# Designing an antibody Fv against a plasmid stabilization protein

The target is a plasmid stabilization protein from Candidatus Magasanikbacteria.

Target sequence: MHIFFHRVYLKRFHRLSPFIKRLTERTIQIFKENPFDPRLHNHVLHGSMNGRRAISVTHEVRIIFEEKDSHTIILFLDIGRHDQVY

Starting Fv, numbered sequentially along each chain: VH: EVKLLESGGGLVQPGGSLKLSCAASGFTFSDYIMNWVRQAPGKGLEWIGEIFDHLNIANYTPSLKDKFIISRDNAKNTLYLQMIKVRSEDTALYYCVRITYSLPRRFSWGQGTLVTVSA VL: QAVVTQESALTTSPGETVTLTCRSSTGAVTTSNHANWVQEKPDHLFTGLIGGTSKRIPGVPARFSGSLIGDKAALTITGAQTEDEAIYFCALDYKLHTVFGGGTKLTVL

Here is the predicted structure of the unmutated complex.
């Protein structure tokens, strides 16, 4: 698994509070250990977000990502509160 | 098998500096948050801090923030602890620790490197 | 800064049930603190027992269990054995840092 970060993700990540940054790094480590860990709530998105997936950092904060090449390449597209990324 | 080997400990005078290393093997080092923990003689464990793999973000126990710098070199599979202006209370065994965050959370410990601060 | 408090020492006998506790200065311990329990034996041999409140680490004997009791995290040894004589640390996860307790010296006589 190779994870890449879109510049939108990086920009929004850098603006997160220190606490949310810490939780995000742990979420990414959980994702690397098991992408389908129940705590991640990993699910497909629909409509304008078709072809993308989301995982949860908190109740409110999500990472939006795409999978490519049979799940070997992961592109983290965006991070933020539900109302900011959907 | 996860292996963590600390080095660079030894005798240092008060006010001096010292850089500890931890060589990691048996896992993909860049995938994991890495930690330093210390144990003063006859005392309990004290978490020093952690470092994330890709953004040079380190978190520290607040009272220790200005005493230590944690860094890592993913190309060399090595974790570092820079000790600054050491004092006698910094005498301790220093452990490199990997913590996993899938449940159950697992701590993997090195054997420690001894730092002795003596005039 | 949070303080994590454990009993300094406890004594038990082989076959007895003993419970060690882990208290947070900031309030009740919850699953969000992900209490971890670690056993230290001579010389500085650390073995993980519980990794996140109640989740026993694979290979750890079934007599070790973790829980929340009242406002505290707890480690229960059901049917203590002489080899369980050790120092037991808990670690609690806080927003920006992790804190170890002072350790409980368990004596098995």
């Amino acid at each position: 698994m190779h994870i890449f970060f879109h510049r939108v993700y990086l920009k929004r990540f850098h603006r997160l509070s220190p606490f949310i940054k810490r939780l995000t790094e742990r979420t990414i480590q959980i994702f690397k250990e098991n992408p389908f860990d129940p705590r991640l709530h990993n699910h497909v998105l629909h409509g304008s977000m078709n072809g993308r997936r989301a995982i949860s950092v908190t109740h409110e904060v999500r990472i939006i990502f795409e999978e490519k090449d049979s799940h070997t390449i992961i592109l983290f597209l965006d991070i933020g509160r539900h109302d900011q990324v959907y | 098998e996860v292996k963590l080997l600390e080095s660079g400990g030894g005798l240092v005078q008060p006010g001096g500096s010292l850089k500890l290393s931890c060589a990691a093997s048996g896992f993909t080092f860049s995938d994991y948050i890495m930690n330093w923990v210390r144990q003063a003689p006859g005392k309990g464990l004290e978490w020093i801090g952690e470092i994330f793999d890709h953004l040079n973000i380190a978190n520290y126990t607040p009272s220790l923030k200005d005493k230590f710098i944690i860094s890592r070199d993913n190309a060399k599979n090595t974790l570092y602890l820079q000790m600054i202006k050491v004092r006698s209370e910094d005498t301790a065994l220093y452990y490199c620790v990997r913590i996993t965050y899938s449940l159950p959370r697992r701590f993997s410990w090195g054997q420690g490197t001894l730092v002795t601060v003596s005039a | 800064q949070a303080v994590v408090t454990q009993e300094s020492a406890l004594t038990t006998s082989p076959g007895e049930t003993v419970t060690l506790t882990c208290r947070s200065s900031t309030g009740a311990v919850t699953t969000s603190n992900h209490a971890n329990w670690v056993q230290e034996k001579p010389d500085h041999l650390f073995t993980g027992l519980i990794g996140g409140t109640s989740k026993r680490i694979p290979g750890v004997p079934a007599r070790f269990s973790g829980s929340l009791i009242g406002d505290k995290a707890a480690l229960t040894i059901t049917g203590a054995q002489t080899e369980d004589e050790a120092i037991y640390f808990c670690a609690l996860d806080y927003k920006l840092h992790t804190v170890f307790g002072g350790g409980t010296k368990l004596t098995v006589l």

Every structure and binding outcome here is a computed prediction, and none comes from measurement.

## CDR-H3 and CDR-H2

The first swap is VH I99T, in CDR-H3, where Ile99 makes a backbone hydrogen bond to the target's Gln29. The mutant is predicted to underperform the starting design, which stays the current lead. Thr99 makes no steady contact, and the Fv docks differently. The larger, nonpolar isoleucine may help hold the loop in position.

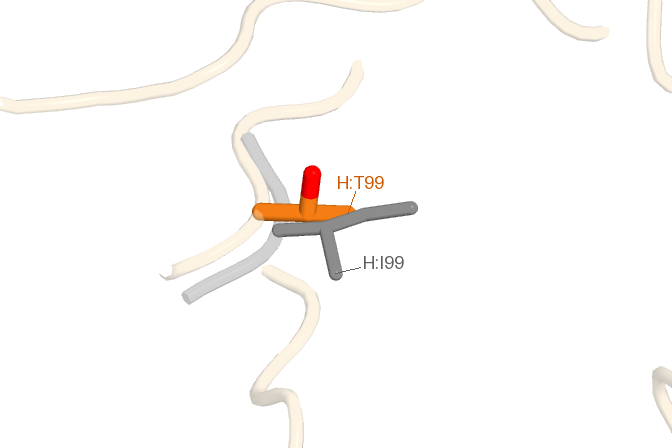
VH I99T, with the old binder laid onto the new pose and no target residue near enough to draw; close-ups show old side chains in gray, new ones in orange and target residues in blue. These views use one predicted model apiece and draw its polar contacts as dashes; some don't hold up in repeat predictions, and the text doesn't count them.

VH L55P replaces a CDR-H2 leucine that packs against the target's Phe13. The swap leaves a stronger predicted binder, which becomes the current lead. Pro55 still meets Phe13, while VH Ile57 loses that contact and VH His54 loses its hydrogen bond to the target's Glu25. These contacts do not explain the gain, though proline may stiffen the loop in a useful shape.

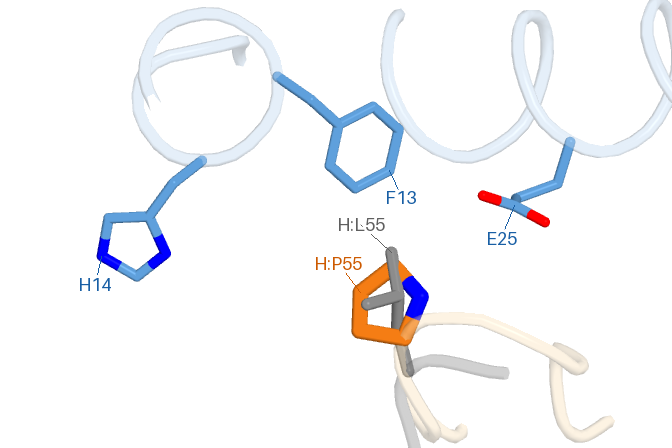
VH L55P with the target's Phe13, His14 and Glu25.

## Across the heavy and light chains

Next comes VH H54W + VH Y101S + VL K95R + VL L96M. VH His54 lies against the target's Phe5, while VH Tyr101 covers Arg26, Gln29 and Ile30 and makes a backbone hydrogen bond to Arg39. VL Lys95 and Leu96 rest on the target's Phe19, with Lys95 also bonding to Arg22 through backbone and Leu96 reaching Pro18. The modelled interaction is greatly weakened, and no reliable docking emerges. Losing the tyrosine ring is a plausible cause, but the four effects cannot be separated.

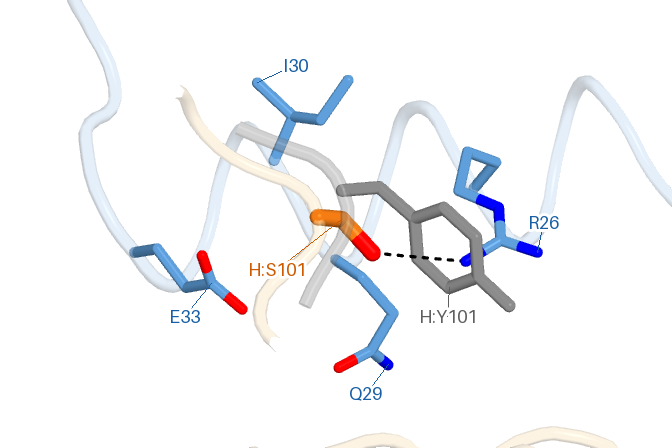
VH Y101S with the target's Arg26, Gln29, Ile30 and Glu33.

VL D93I changes a CDR-L3 aspartate that forms salt bridges with the target's Arg22 and Arg26. Under this swap, predicted binding is far worse, and the Fv finds no convincing placement. The two arginines lie one helical turn apart, so one carboxylate can serve both. Isoleucine presumably leaves their charges poorly compensated.

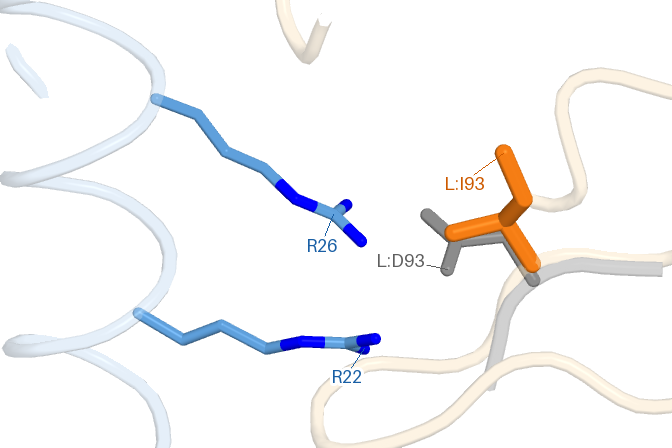
VL D93I laid onto the earlier pose, with the target's Arg22 and Arg26.

## CDR-H2 near the target's Glu25

VH D53A removes an aspartate that, in the current lead, only grazes the target's Glu25 and Lys32. The mutant is expected to bind better and is carried forward. Ala53 makes a backbone hydrogen bond to Glu25. VH Tyr32 gains packing on the target's Glu33, although CDR-H3 loses some contacts with Glu33 and Arg39. The likely benefit is the removal of a negative charge from beside Glu25.

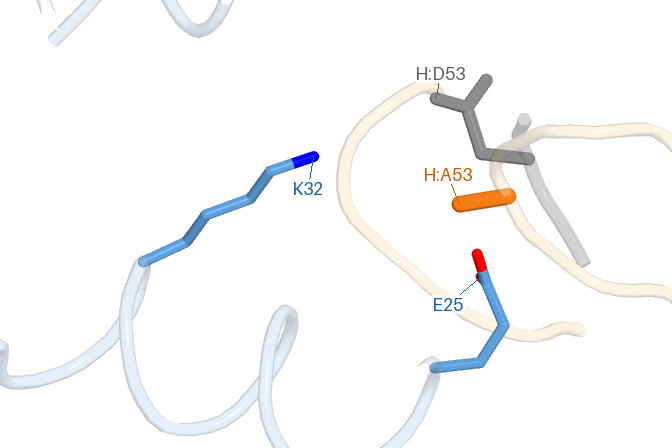
VH D53A with the target's Glu25 and Lys32.

## CDR-L3 near the target's Arg22

VL H97Y exchanges a histidine that scarcely reaches the target's Arg22. The prediction makes the binder neither tighter nor looser, so the current lead stands. Tyr97 is just as peripheral, which probably explains the indifference.

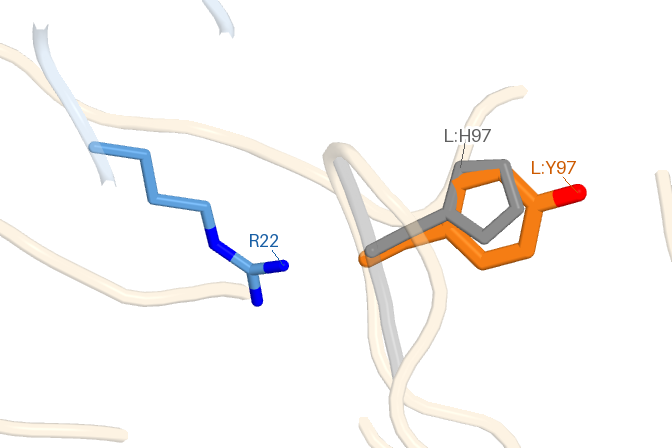
VL H97Y with the target's Arg22.

VL K95E reverses the charge of the residue that rests on the target's Phe19 and shares a backbone hydrogen bond with Arg22. Predicted binding parallels that of the current lead, and the swap is set aside. Glu95 keeps both contacts, and VH Ser102 regains a backbone bond to the target's Glu33. Backbone and the side chain's hydrocarbon stem seem to matter more here than charge.

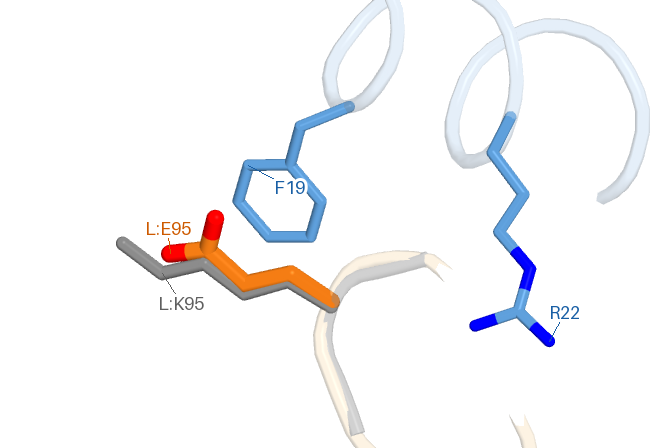
VL K95E with the target's Phe19 and Arg22.

## CDR-H3 and CDR-H1 along the target's helix

VH Y101Q alters the tyrosine that spans the target's Arg26, Gln29 and Ile30 and bonds to Arg39 through backbone. It leaves a weaker predicted binder and is dropped. Yet Gln101 keeps these contacts and adds a backbone bond to the target's Glu33, while VH Ser102 and Leu103 gain contacts too. The contacts alone do not account for the loss; a rigid aromatic ring may fit this surface better than a flexible amide.

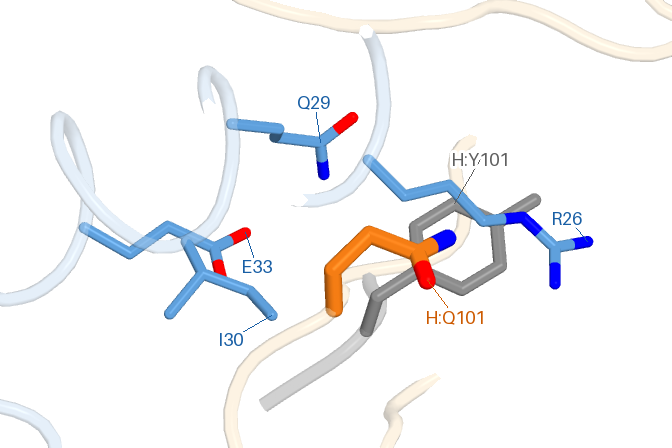
VH Y101Q with the target's Arg26, Gln29, Ile30 and Glu33.

VH I33D, in CDR-H1, replaces an isoleucine that packs against the target's Glu25 and Arg26 and makes a backbone hydrogen bond to Gln29. The computed interaction is severely weakened. Asp33 loses these contacts and sets its charge beside Glu25, while VH Tyr32 and Glu50 also lose packing. Repulsion and lost nonpolar contact probably compound each other.

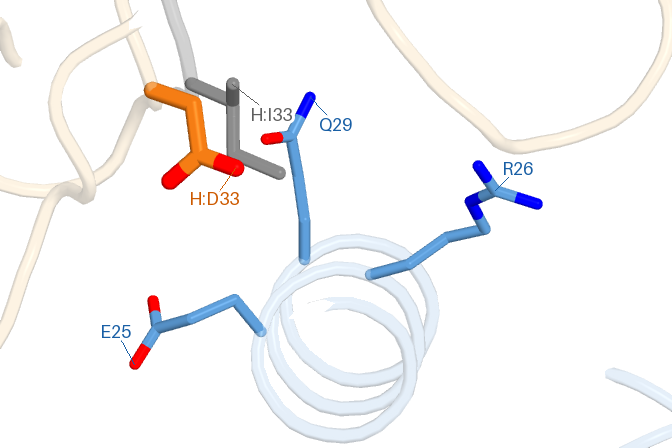
VH I33D with the target's Glu25, Arg26 and Gln29.

## Returning to VH 53 and VL 97

VH A53L enlarges the alanine that shares a backbone hydrogen bond with the target's Glu25. Predicted binding is essentially unaffected, and alanine stays. Leu53 keeps the bond and adds packing against the target's Ile28 and Gln29. There is evidently room here, but shedding the charge seems to count for more than filling the space.

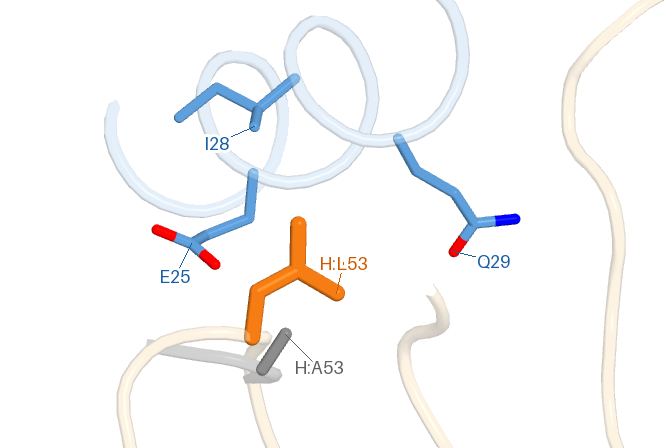
VH A53L with the target's Glu25, Ile28 and Gln29.

VL H97S shrinks the histidine at the fringe of the target's Arg22. The mutant is expected to bind about as well, and the current lead is unchanged. Ser97 gains a backbone hydrogen bond to Arg22, apparently worth little. With three quite different residues equivalent, this position looks permissive.

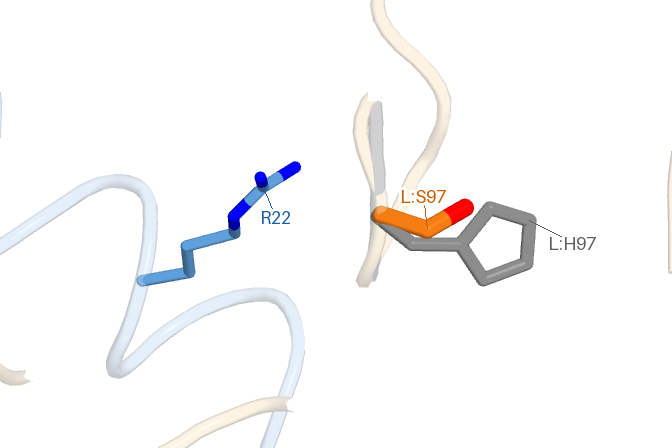
VL H97S with the target's Arg22.

## CDR-H1, CDR-H2 and their partner loops

The next mutant is VH Y32R + VH H54F + VL K95E + VL H97Y. VH Tyr32 packs on the target's Gln29 and Glu33, and VH His54 on Phe5. VL Lys95 contacts the target's Phe19 and Arg22, which VL His97 only brushes. The combination gives a tighter predicted binder, and all four swaps enter the current lead.

VH Arg32 forms a salt bridge with the target's Glu33, and VH Phe54 covers Leu10 as well as Phe5. Backbone bonding to the target's Gln29 passes from VH Ile33 and Ile99 to VH Asp31. The VL swaps keep their contacts and were each neutral alone, so the gain plausibly comes from the VH pair, though neither is isolated.

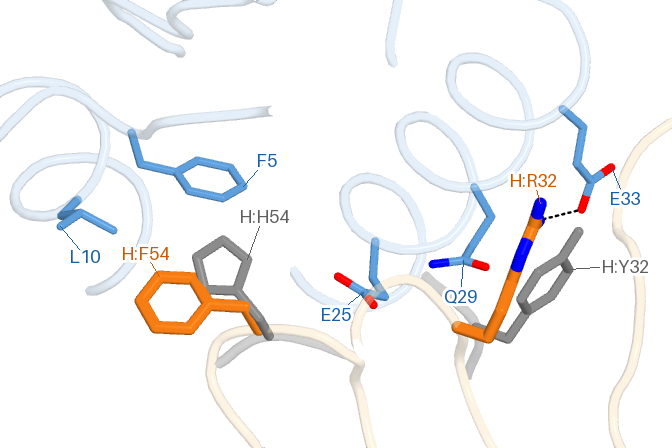
VH Y32R + H54F with the target's Phe5, Leu10, Glu25, Gln29 and Glu33.

VH R32F + VH F54I + VH I99L + VL D93F changes both of those VH residues, along with VH Ile99, now only skimming the target's Glu33, and VL Asp93, partner to the target's Arg22 and Arg26. The mutant is predicted to fall far short of the current lead, with no dependable docking. It removes charged partners at two sites. Losing Asp93 could suffice, judging by VL D93I, but the other swaps may contribute.

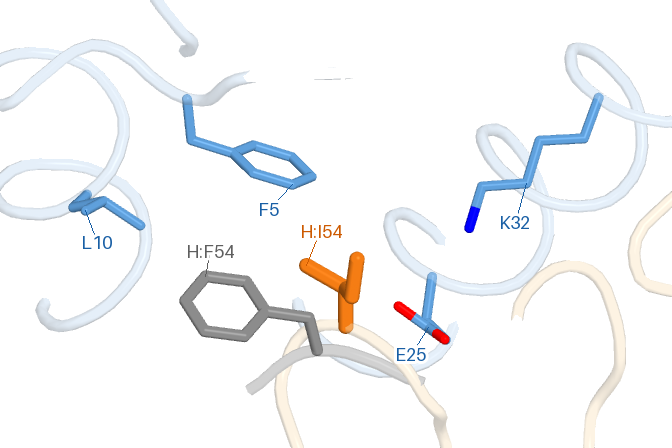
VH F54I laid onto the earlier pose, with the target's Phe5, Leu10, Glu25 and Lys32.

## CDR-H3 near the target's Glu33

VH Y101R replaces the ring that now lies on the target's Arg26 and Gln29, with backbone bonds to Glu33 and Arg39. It leaves a much weaker predicted binder that has no well-defined placement. A positive charge near the target's Arg26 and Arg39 is probably repelled, adding to the cost of losing the ring.

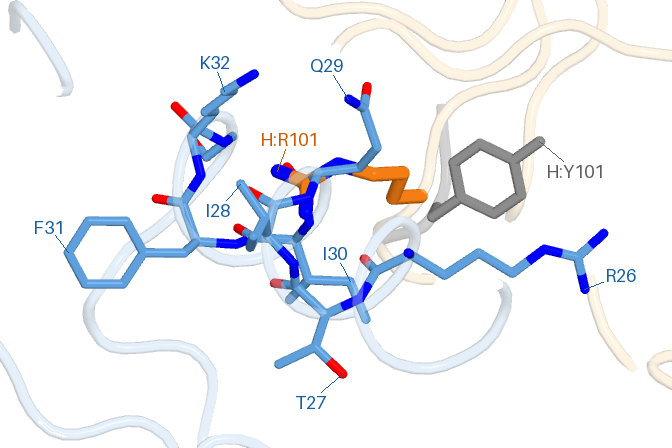
VH Y101R laid onto the earlier pose, with the target's Arg26 through Glu33.

VH T100H changes a threonine in only marginal contact with the target's Glu33. The modelled interaction is weakened, and the swap is discarded. His100 is equally marginal, but the salt bridges rearrange. VH Arg32 yields Glu33 to VH Arg98 and sits near the target's like-charged Lys32, while VH Glu50 loses the target's Arg26. The bulkier side chain may act indirectly, by displacing its neighbours.

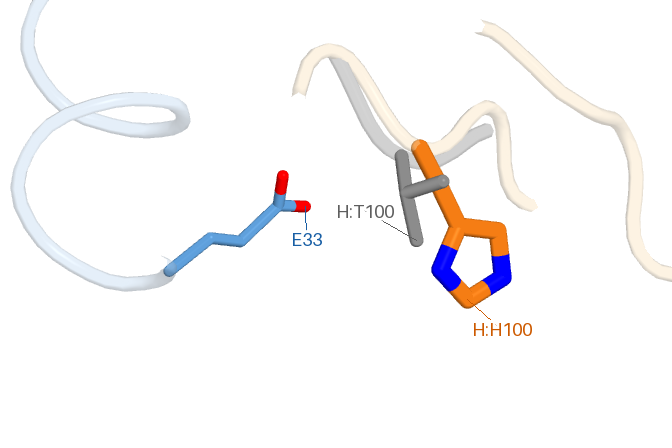
VH T100H with the target's Glu33.

Consider VH A53V + S102M + L103Y + R105K. Ala53 bonds through backbone to the target's Glu25, Ser102 packs on and hydrogen bonds to Glu33, Leu103 rests on Arg39, and Arg105 sits near the like-charged Arg26. Under these swaps, predicted binding is far worse. The Fv shifts, Val53 packs on Glu25, and all three new CDR-H3 residues lack steady contact. VH Arg32 moves from Glu33 to Glu25. Disruption of CDR-H3 is a reasonable explanation, though no single swap can be blamed.

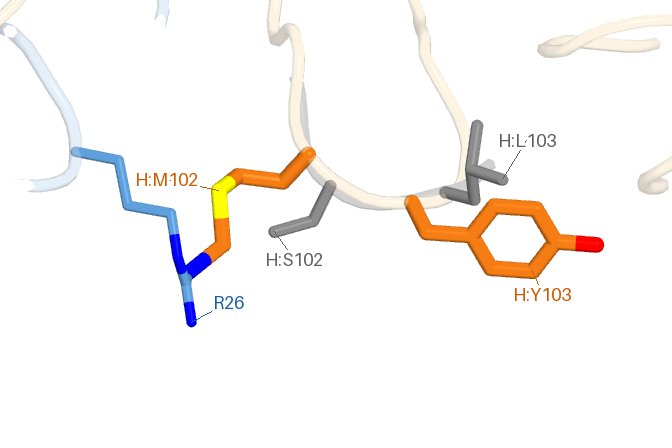
VH S102M + L103Y, with the old binder laid onto the new pose and the target's Arg26.

## What the target wants from a binder

The best design carries VH Y32R + D53A + H54F + L55P and VL K95E + H97Y. It has a confidently modelled interface and is predicted to bind far better than the starting Fv.

Its sequence: VH: EVKLLESGGGLVQPGGSLKLSCAASGFTFSDRIMNWVRQAPGKGLEWIGEIFAFPNIANYTPSLKDKFIISRDNAKNTLYLQMIKVRSEDTALYYCVRITYSLPRRFSWGQGTLVTVSA VL: QAVVTQESALTTSPGETVTLTCRSSTGAVTTSNHANWVQEKPDHLFTGLIGGTSKRIPGVPARFSGSLIGDKAALTITGAQTEDEAIYFCALDYELYTVFGGGTKLTVL

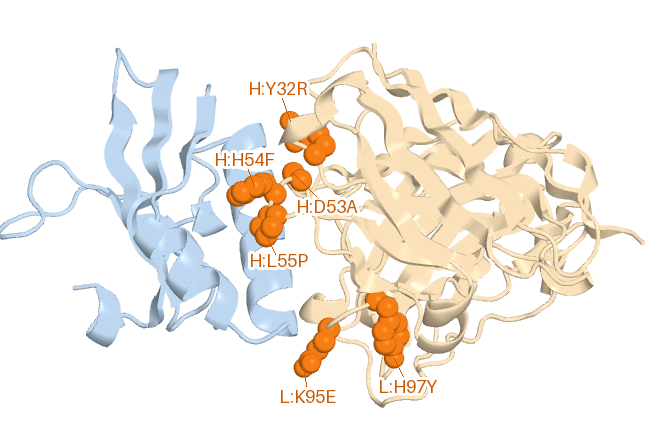
The final complex, with the target pale blue, the binder pale orange and side chains that differ from the start as orange spheres.

The predictions favor acidic partners for the target's Arg22 and Arg26, supplied by VL Asp93 and VH Glu50. Along the same helix, they favor nonpolar isoleucine at VH 33, an uncharged residue at VH 53 and tyrosine at VH 101. The target's Phe5, Leu10 and Phe13 suit nonpolar side chains: proline at VH 55 helps on its own, while phenylalanine at VH 54 is supported only in combination, as is the VH Arg32 salt bridge to the target's Glu33. In CDR-H3, Ile99, Thr100 and probably Ser102 and Leu103 are best retained, whereas VL 95 and 97 allow variety.

The predictions disfavor negative charge beside the target's Glu25, positive charge at VH 101, nonpolar replacements for VL Asp93 and added bulk at VH 100.